Substitutions in an antibody Fv against a Flavobacterium TonB domain protein

The target is a TonB C-terminal domain-containing protein from Flavobacterium, possibly one domain of it. Its site combines a helix face, a loop bearing acidic residues, and a strand running into the C-terminal tail.

Target sequence: MKKILFSAITLFIVSFASAQATATYIDDAPYNFEEVEIRPEFPGGNNELMSYIGKNFKIPDYEGNGGTLKIAFIIEIDGSITNVKVVKDLGEGTGAEAKRVISSSPKWSSGENRGKKVRVLYELPIKIASQG

Starting antibody Fv: VH: QVQLVQSGAEVKKPGASVKVSCKASGYTFTGYNMHWVRQAPGQGLEWMGRIRPDKGTTKYAPRLQDRVTMTRDTSTSTVYMELSSLRSEDTAVYYCARFNTKTHSLDYWGQGTTVTVSS VL: DVVMTQSPLSLPVTLGQPASISCKSSQSFWDFYGKNLFNWFQQRPGQSPRRLIYEISNRASGVPDRFSGSGSGTDFTLKISRVEAEDVGVYYCMQLLEAPYTFGQGTRLEIK

Predicted structure:
């Protein structure tokens, strides 16, 4: 009686570990932006994306040297923005501000491969000029 | 008439300091950042740094940041550039130049100040 | 640092002939809403530099219309349509994208 119950509990624990490992292999990785047949777009295209960033990106009295900040994010199949990461920060709060602005983006058009909507990873460079 | 008038030529020994002045006239002094640029004999132009006259905040070229100090006096509309621990390589003409935010350019330049560093 | 590379470094020109000076940047000039942080300067013998062209293509006040600037991205050009004797001097490009701000090496224009 007791030996059978103990064996049943042990098998249950092993089954949990196997189920978690299986779930991690699902191939739902986003495509790279350059690899998709139809690329996601910000509403109105790249010029409107630059307008959106220019209007919303605010660092009062920036005293940094300038440069290229890099921010990565996923455009989901519904056009929403997720997984926003600052890849290259320029300091003085520029990274946090880039994250705030991109996270507040309106929905993009979705990417497509072979007639299906796909998740797309995009790495956006944001050029920040030094104040002269 | 915008004018930038610099102090006169200086002869210095290695290890000394030099302080060059640039007096601005003909515009609202606090409205335009002032840059300093130098030119060694027979050489090109090297940016040294700039000062905001409204706040007194500065930005320096990394090669010089340990030896250069820029200050301003708003009551006399004058900017100063001080370079310490002088070396023979610091022999140059030193220019002030005004930055115009509307054109994103150095629109007016001083006449230059020759600094000679020799033993 | 953003490196600005001019060519040629020496430019002998016959009076009345055109001249062309190239400046190449190690970084692309991406302006936020048309900011063009690229300038040309002229330095005549024995004089201070003067602003020649601002924002890539705009002539400064008092600059003759024989001077023109063009370019985008990393590649920029200064042209003089008909060289005159007073054009003798050294020409510098400058970037104001990132500190430290940097100049090209200079192009010495001479009459041959």
């Amino acid at each position: 009686m007791k030996k059978i119950l103990f064996s049943a509990i042990t098998l249950f624990i092993v089954s949990f570990a196997s189920a978690q490992a299986t779930a991690t292999y699902i191939d739902d990785a986003p495509y790279n932006f350059e690899e998709v047949e139809i690329r996601p777009e910000f509403p109105g295209g790249n010029n409107e994306l630059m307008s959106y960033i220019g209007k919303n990106f605010k660092i009062p009295d920036y005293e940094g040297n300038g440069g290229t900040l890099k921010i990565a994010f996923i455009i989901e199949i519904d056009g929403s923005i997720t997984n926003v990461k600052v890849v290259k920060d320029l300091g003085e709060g520029t990274g946090a501000e880039a994250k705030r602005v991109i996270s507040s983006s309106p929905k993009w058009s979705s990417g497509e491969n072979r007639g299906k909507k796909v998740r797309v990873l995009y790495e956006l460079p944001i050029k920040i000029a030094s104040q002269g | 008439q915008v004018q930038l008038v610099q102090s006169g030529a200086e002869v210095k020994k290695p290890g000394a300091s030099v302080k060059v002045s640039c007096k601005a006239s003909g515009y609202t002094f606090t409205g335009y950042n002032m840059h300093w640029v130098r030119q060694a004999p027979g050489q090109g132009l090297e940016w040294m740094g700039r000062i905001r006259p409204d706040k007194g905040t500065t930005k320096y070229a990394p090669r010089l940041q340990d030896r250069v100090t820029m200050t301003r006096d708003t009551s006399t509309s004058t900017v100063y550039m001080e370079l310490s621990s002088l070396r023979s390589e610091d022999t140059a003409v030193y220019y002030c130049a005004r930055f115009n935010t509307k054109t994103h350019s150095l629109d007016y330049w001083g006449q230059g100040t020759t600094v000679t560093v020799s033993s | 640092d953003v490196v600005m590379t001019q060519s040629p470094l020496s430019l002998p020109v016959t009076l009345g002939q055109p001249a062309s000076i190239s400046c190449k940047s190690s970084q692309s000039f991406w302006d936020f809403y048309g900011k063009n942080l690229f300038n040309w300067f002229q330095q005549r013998p024995g004089q201070s530099p003067r602003r020649l062209i601002y924002e890539i293509s705009n002539r400064a006040s008092g600059v003759p219309d024989r001077f023109s600037g063009s370019g985008s991205g990393t590649d920029f050009t200064l042209k003089i349509s008909r060289v005159e004797a007073e054009d003798v001097g050294v020409y510098y490009c400058m970037q104001l994208l990132e500190a430290p701000y940097t100049f090209g090496q200079g192009t010495r224009l001479e009459i041959k």

Numbering is sequential along each chain. Antibody residues are marked heavy or light, and all others belong to the target. The structures and binding outcomes here are a model's predictions, and none comes from an experiment.

1. What does tyrosine in place of light Leu96, in CDR-L3, do to the starting design? The mutant ranks worse. Leucine only grazes target Ser130, and with tyrosine the model finds no reliable binding arrangement. The ring may be too bulky for this part of the loop, so the start remains the working design.

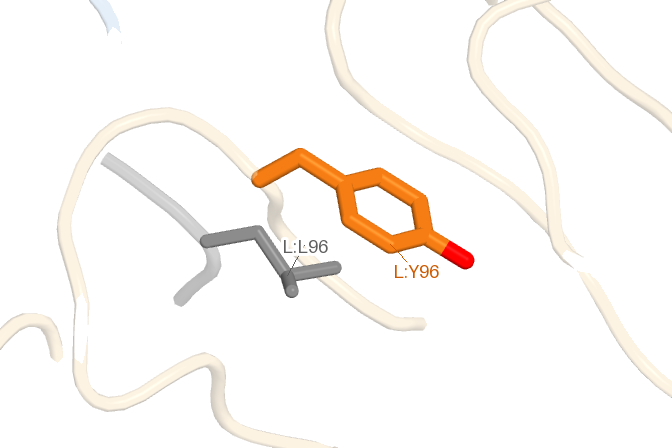
Tyrosine in place of light Leu96, with the old side chain gray and the new one orange; target residues, blue in other close-ups, are too distant to appear. Throughout, dashed lines are the polar contacts of just the one model drawn; the text counts only contacts that most of the models share.

2. What about leucine in place of light Trp30, in CDR-L1, with phenylalanine in place of light Ala99, in CDR-L3? This mutant is expected to be a far stronger binder and becomes the working design. Tryptophan lay against target Met50 and Lys127, whereas leucine just brushes Met50. Phenylalanine keeps alanine's packing and backbone hydrogen bond with Asn65 and also reaches Ser130 and Gly132, while heavy Arg50 gains a hydrogen bond to the Gly132 backbone. A ring bridging the target's loop and tail is a plausible cause, but this pair alone cannot assign credit.

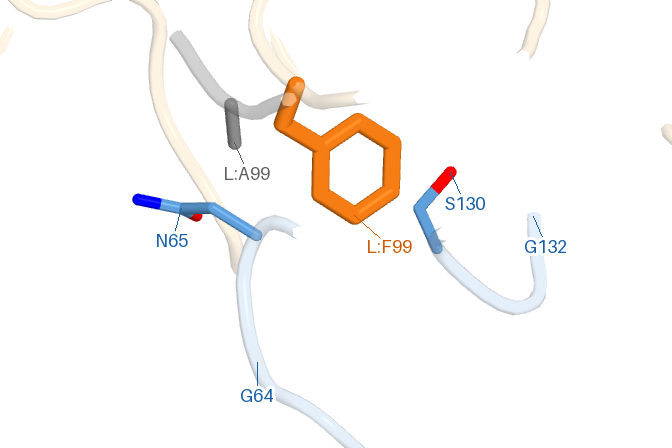
Phenylalanine in place of light Ala99, with target Gly64, Asn65, Ser130 and Gly132.

3. How does isoleucine in place of light Tyr33, in CDR-L1, fare? It ranks about the same and is not kept. Tyrosine covers target Met50, Ile53, Gly54, Ile126 and Lys127 and hydrogen-bonds to the Lys127 backbone. Isoleucine rests on Ile53 and Phe57 and bonds to Lys127 backbone to backbone, apparently an even trade.

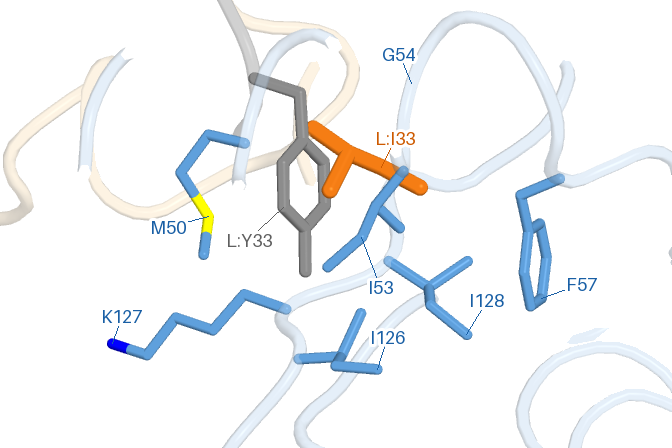
Isoleucine in place of light Tyr33, with target residues including Ile53, Phe57 and Lys127.

4. What follows from glycine in place of light Asp31 and tryptophan in place of light Leu96? The modelled interaction gets weaker. Glycine gives up most of aspartate's contact with target Lys127. Tryptophan reaches Gly132, but the antibody shifts, heavy Asn33 and heavy Arg50 lose contacts with Gly132, and heavy Lys55 loses its salt bridge to Asp61. Crowding at light position 96 would fit the first mutant too, although the glycine may contribute.

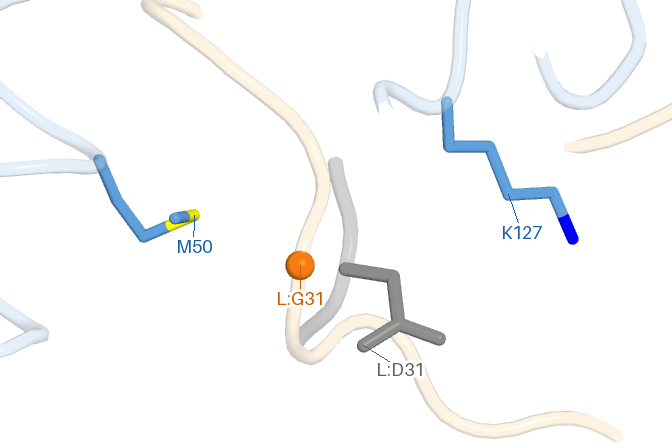
Glycine in place of light Asp31, with target Met50 and Lys127.

5. What is the effect of histidine in place of heavy Thr57, in CDR-H2? The ranking hardly moves, and threonine stays. Both polar side chains touch target Glu63 and hydrogen-bond to it, so the ring seems to add nothing new.

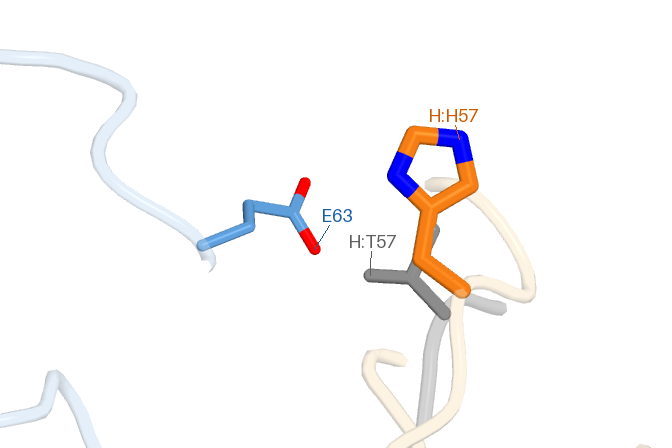
Histidine in place of heavy Thr57, with target Glu63.

6. What happens with tyrosines in place of light Gln27 and light Leu30, both in CDR-L1? Predicted binding is about unchanged, and neither is kept. Glutamine's hydrogen bond to target Lys127 disappears, as does the packing of light Tyr33 on that lysine, and neither new ring settles on the target. Those lost contacts appear dispensable.

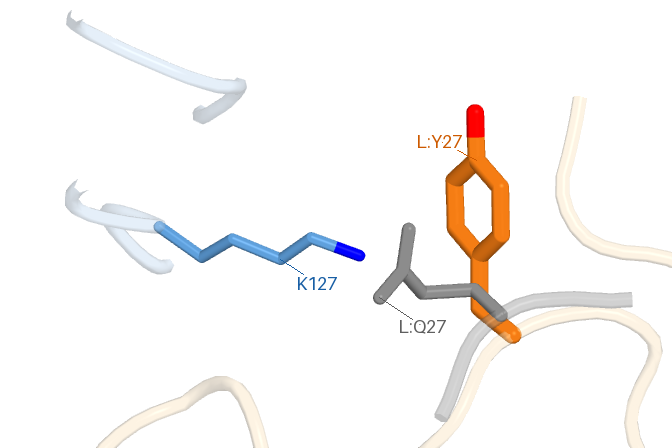
Tyrosine in place of light Gln27, with target Lys127.

7. How does the working design respond to tyrosines in place of heavy Lys55 and light Leu96? The mutant is expected to be a far weaker binder. The CDR-H2 lysine paired with target Asp61, a salt bridge that neutral tyrosine cannot make, and the light substitution already ranked worse alone. Both may matter, but the modelled complex is too uncertain to divide the blame.

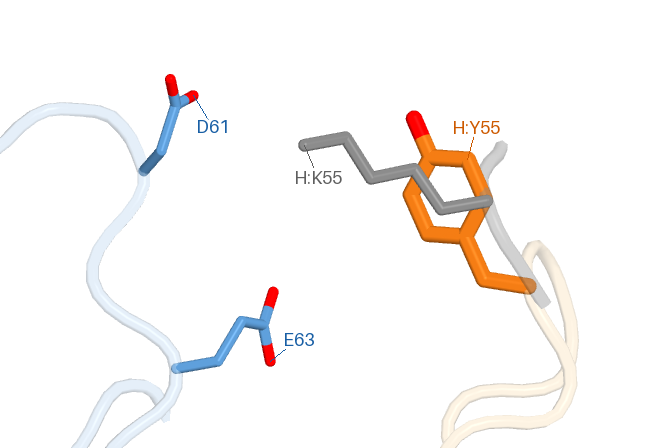
Tyrosine in place of heavy Lys55, with target Asp61 and Glu63.

8. What does leucine in place of light Tyr33 do? The mutant ranks level with the working design, which keeps tyrosine. Broad contact across the target's helix and strand shrinks to packing on Gly54. Together with the isoleucine result, this suggests that a nonaromatic hydrophobic side chain suffices here.

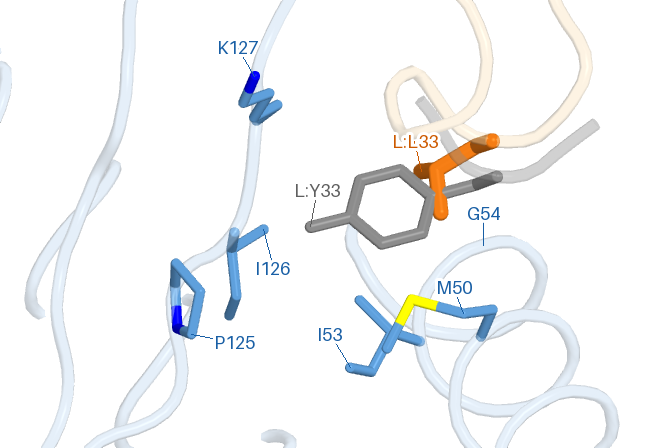
Leucine in place of light Tyr33, with target residues including Met50, Gly54 and Lys127.

9. What if tryptophan returns in place of light Leu30? The modelled interaction stays about as strong, and leucine is retained. Its faint touch on target Met50 gives way to no lasting contact. Because this mutant differs from the start only by light Phe99, that substitution evidently accounts for the large gain in mutant 2.

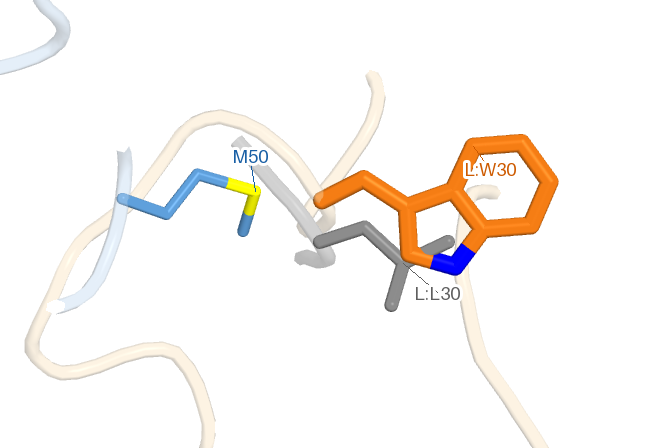
Tryptophan in place of light Leu30, with target Met50.

10. What comes of isoleucine in place of light Leu97, in CDR-L3? It is expected neither to help nor to hurt, and is set aside. Isoleucine adds packing on target Lys127, while light Tyr33 and heavy Arg50 lose some contacts. Both isomers hydrogen-bond to Ser130 through their backbone, which may explain the tolerance.

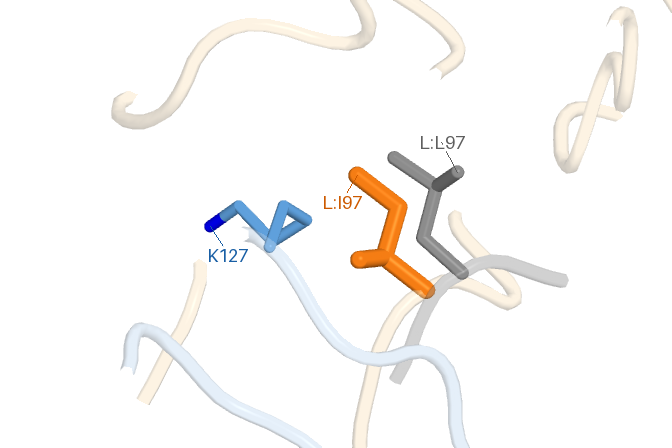
Isoleucine in place of light Leu97, with target Lys127.

11. How do tryptophan in place of light Tyr33 and histidine in place of light Glu98 fare together? They rank far worse. Tyrosine spanned the target's helix and strand, and the CDR-L3 glutamate lay against Gly66. The mutant cannot be placed reliably, so its contacts offer no explanation, and either new ring could be responsible.

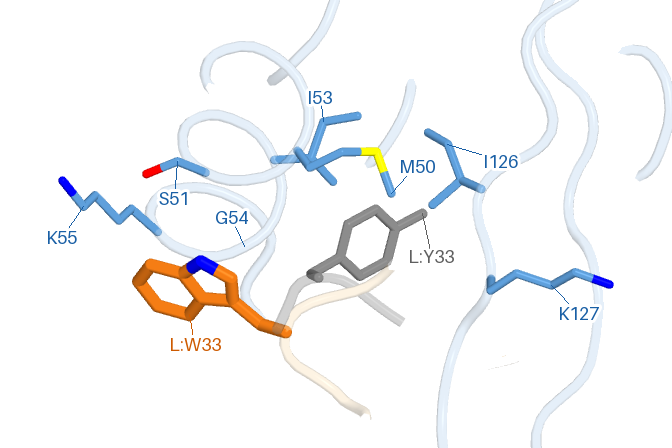
Tryptophan in place of light Tyr33, overlaid on the working design's pose, with target residues including Met50, Gly54 and Lys127.

12. What about glutamate in place of heavy Lys55, with histidine in place of light Glu98? The pair is expected to hurt greatly. Glutamate would set a negative charge beside target Asp61, where lysine formed a salt bridge, so repulsion is plausible, though no dependable structure confirms it. The histidine, shared with the previous mutant, is also suspect but is never tested alone.

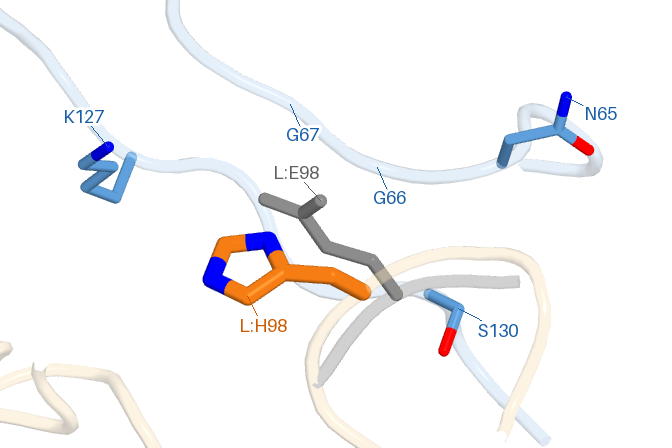
Histidine in place of light Glu98, overlaid on the working design's pose, with target residues including Asn65, Gly66 and Gly67.

13. What does glycine in place of light Ile56, in CDR-L2, do? It is expected to help and joins the working design. Neither residue makes lasting contact with the target, so the effect looks indirect. Light Phe32 gains packing on target Ile53 and Phe57 and a backbone hydrogen bond with Lys127, while a few contacts lapse, including the bond from heavy Thr57 to Glu63. Removing the side chain may give CDR-L1 room to settle.

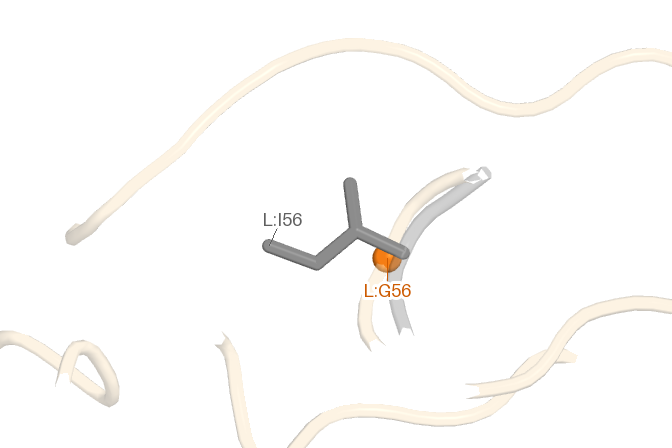
Glycine in place of light Ile56, with the earlier antibody overlaid on the mutant's pose and no target residue near enough to draw.

14. What is the effect of serine in place of light Phe99? The modelled interaction gets weaker, so phenylalanine stays. Serine preserves the contacts with target Asn65 but no longer reaches Ser130 or Gly132, and hydrogen bonds around the tail rearrange. Like the original alanine, it seems too small to bridge loop and tail.

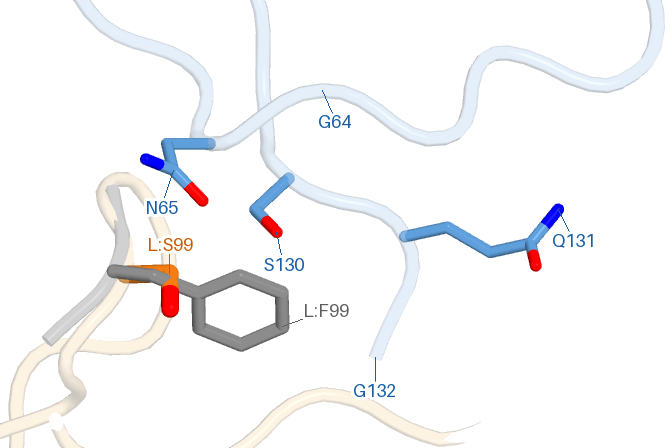
Serine in place of light Phe99, with target residues including Asn65, Ser130 and Gly132.

15. How does histidine in place of light Tyr101, in CDR-L3, fare? It ranks far worse and is dropped. Tyrosine hydrogen-bonds to target Ser130 and presses against Gly132, whereas histidine scarcely meets either. Heavy Arg50 also loses its bond to the Gln131 backbone, and light Phe32 its bond to Lys127. Tyrosine's length and hydroxyl probably both help hold the tail.

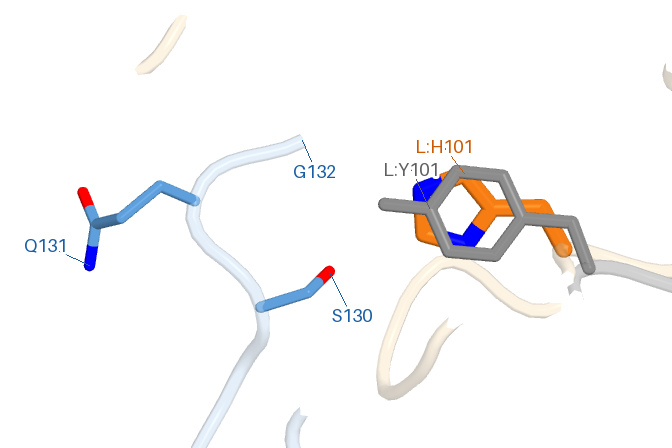
Histidine in place of light Tyr101, with target Ser130, Gln131 and Gly132.

16. What happens with valine in place of light Phe32, in CDR-L1? The mutant is expected to be a stronger binder and becomes the working design. Valine sheds the ring's contacts with target Ile53, Gly54 and Ile128 but keeps Phe57, Ile126 and the backbone bond with Lys127. Neighboring light Tyr33 now rests on Phe57 and hydrogen-bonds to its backbone, so the smaller side chain may let the two residues fit better together.

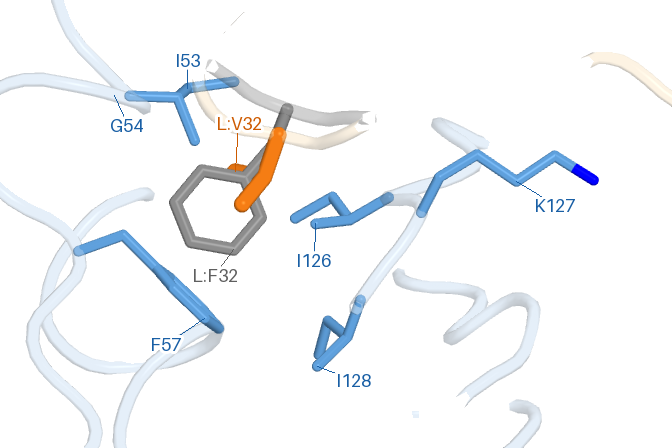
Valine in place of light Phe32, with target residues including Phe57, Ile126 and Lys127.

Mutant 16 is the best design overall and ranks far better than the start. It carries light Leu30, light Val32, light Gly56 and light Phe99, and its interface is predicted with confidence.

Final antibody Fv: VH: QVQLVQSGAEVKKPGASVKVSCKASGYTFTGYNMHWVRQAPGQGLEWMGRIRPDKGTTKYAPRLQDRVTMTRDTSTSTVYMELSSLRSEDTAVYYCARFNTKTHSLDYWGQGTTVTVSS VL: DVVMTQSPLSLPVTLGQPASISCKSSQSFLDVYGKNLFNWFQQRPGQSPRRLIYEGSNRASGVPDRFSGSGSGTDFTLKISRVEAEDVGVYYCMQLLEFPYTFGQGTRLEIK

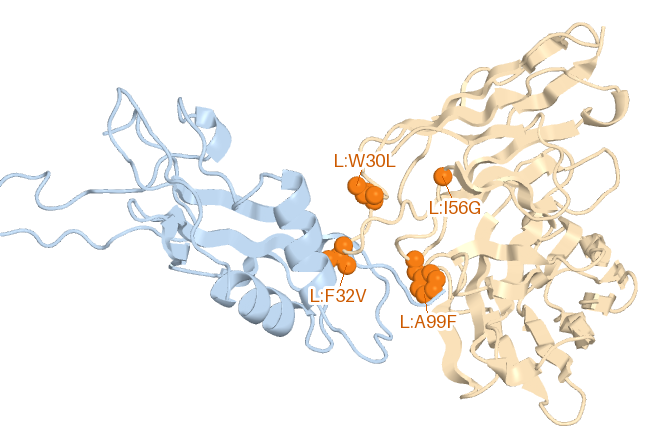
The whole final complex, with the target pale blue, the antibody pale orange and the side chains that differ from the start as orange spheres.

The predictions favor a binder that grips the target's tail with aromatic side chains: phenylalanine at light 99, spanning Asn65, Ser130 and Gly132, and tyrosine at light 101, bonding to Ser130. Heavy Asn33, heavy His35 and heavy Phe99 also surround Gly132, though they are never varied. Positive charges at heavy Arg50, heavy Arg52 and heavy Lys55 meet the acidic Asp61 and Glu63. Near the helix and strand, the predictions prefer compact valine at light 32, accept tyrosine, isoleucine or leucine at light 33, and favor glycine away from the contact surface at light 56.

They argue against small residues at light 99, histidine at light 101 and large rings at light 96. Replacing heavy Lys55, or introducing glycine at light 31, tryptophan at light 33 or histidine at light 98, also looks risky, although that evidence comes only from paired substitutions.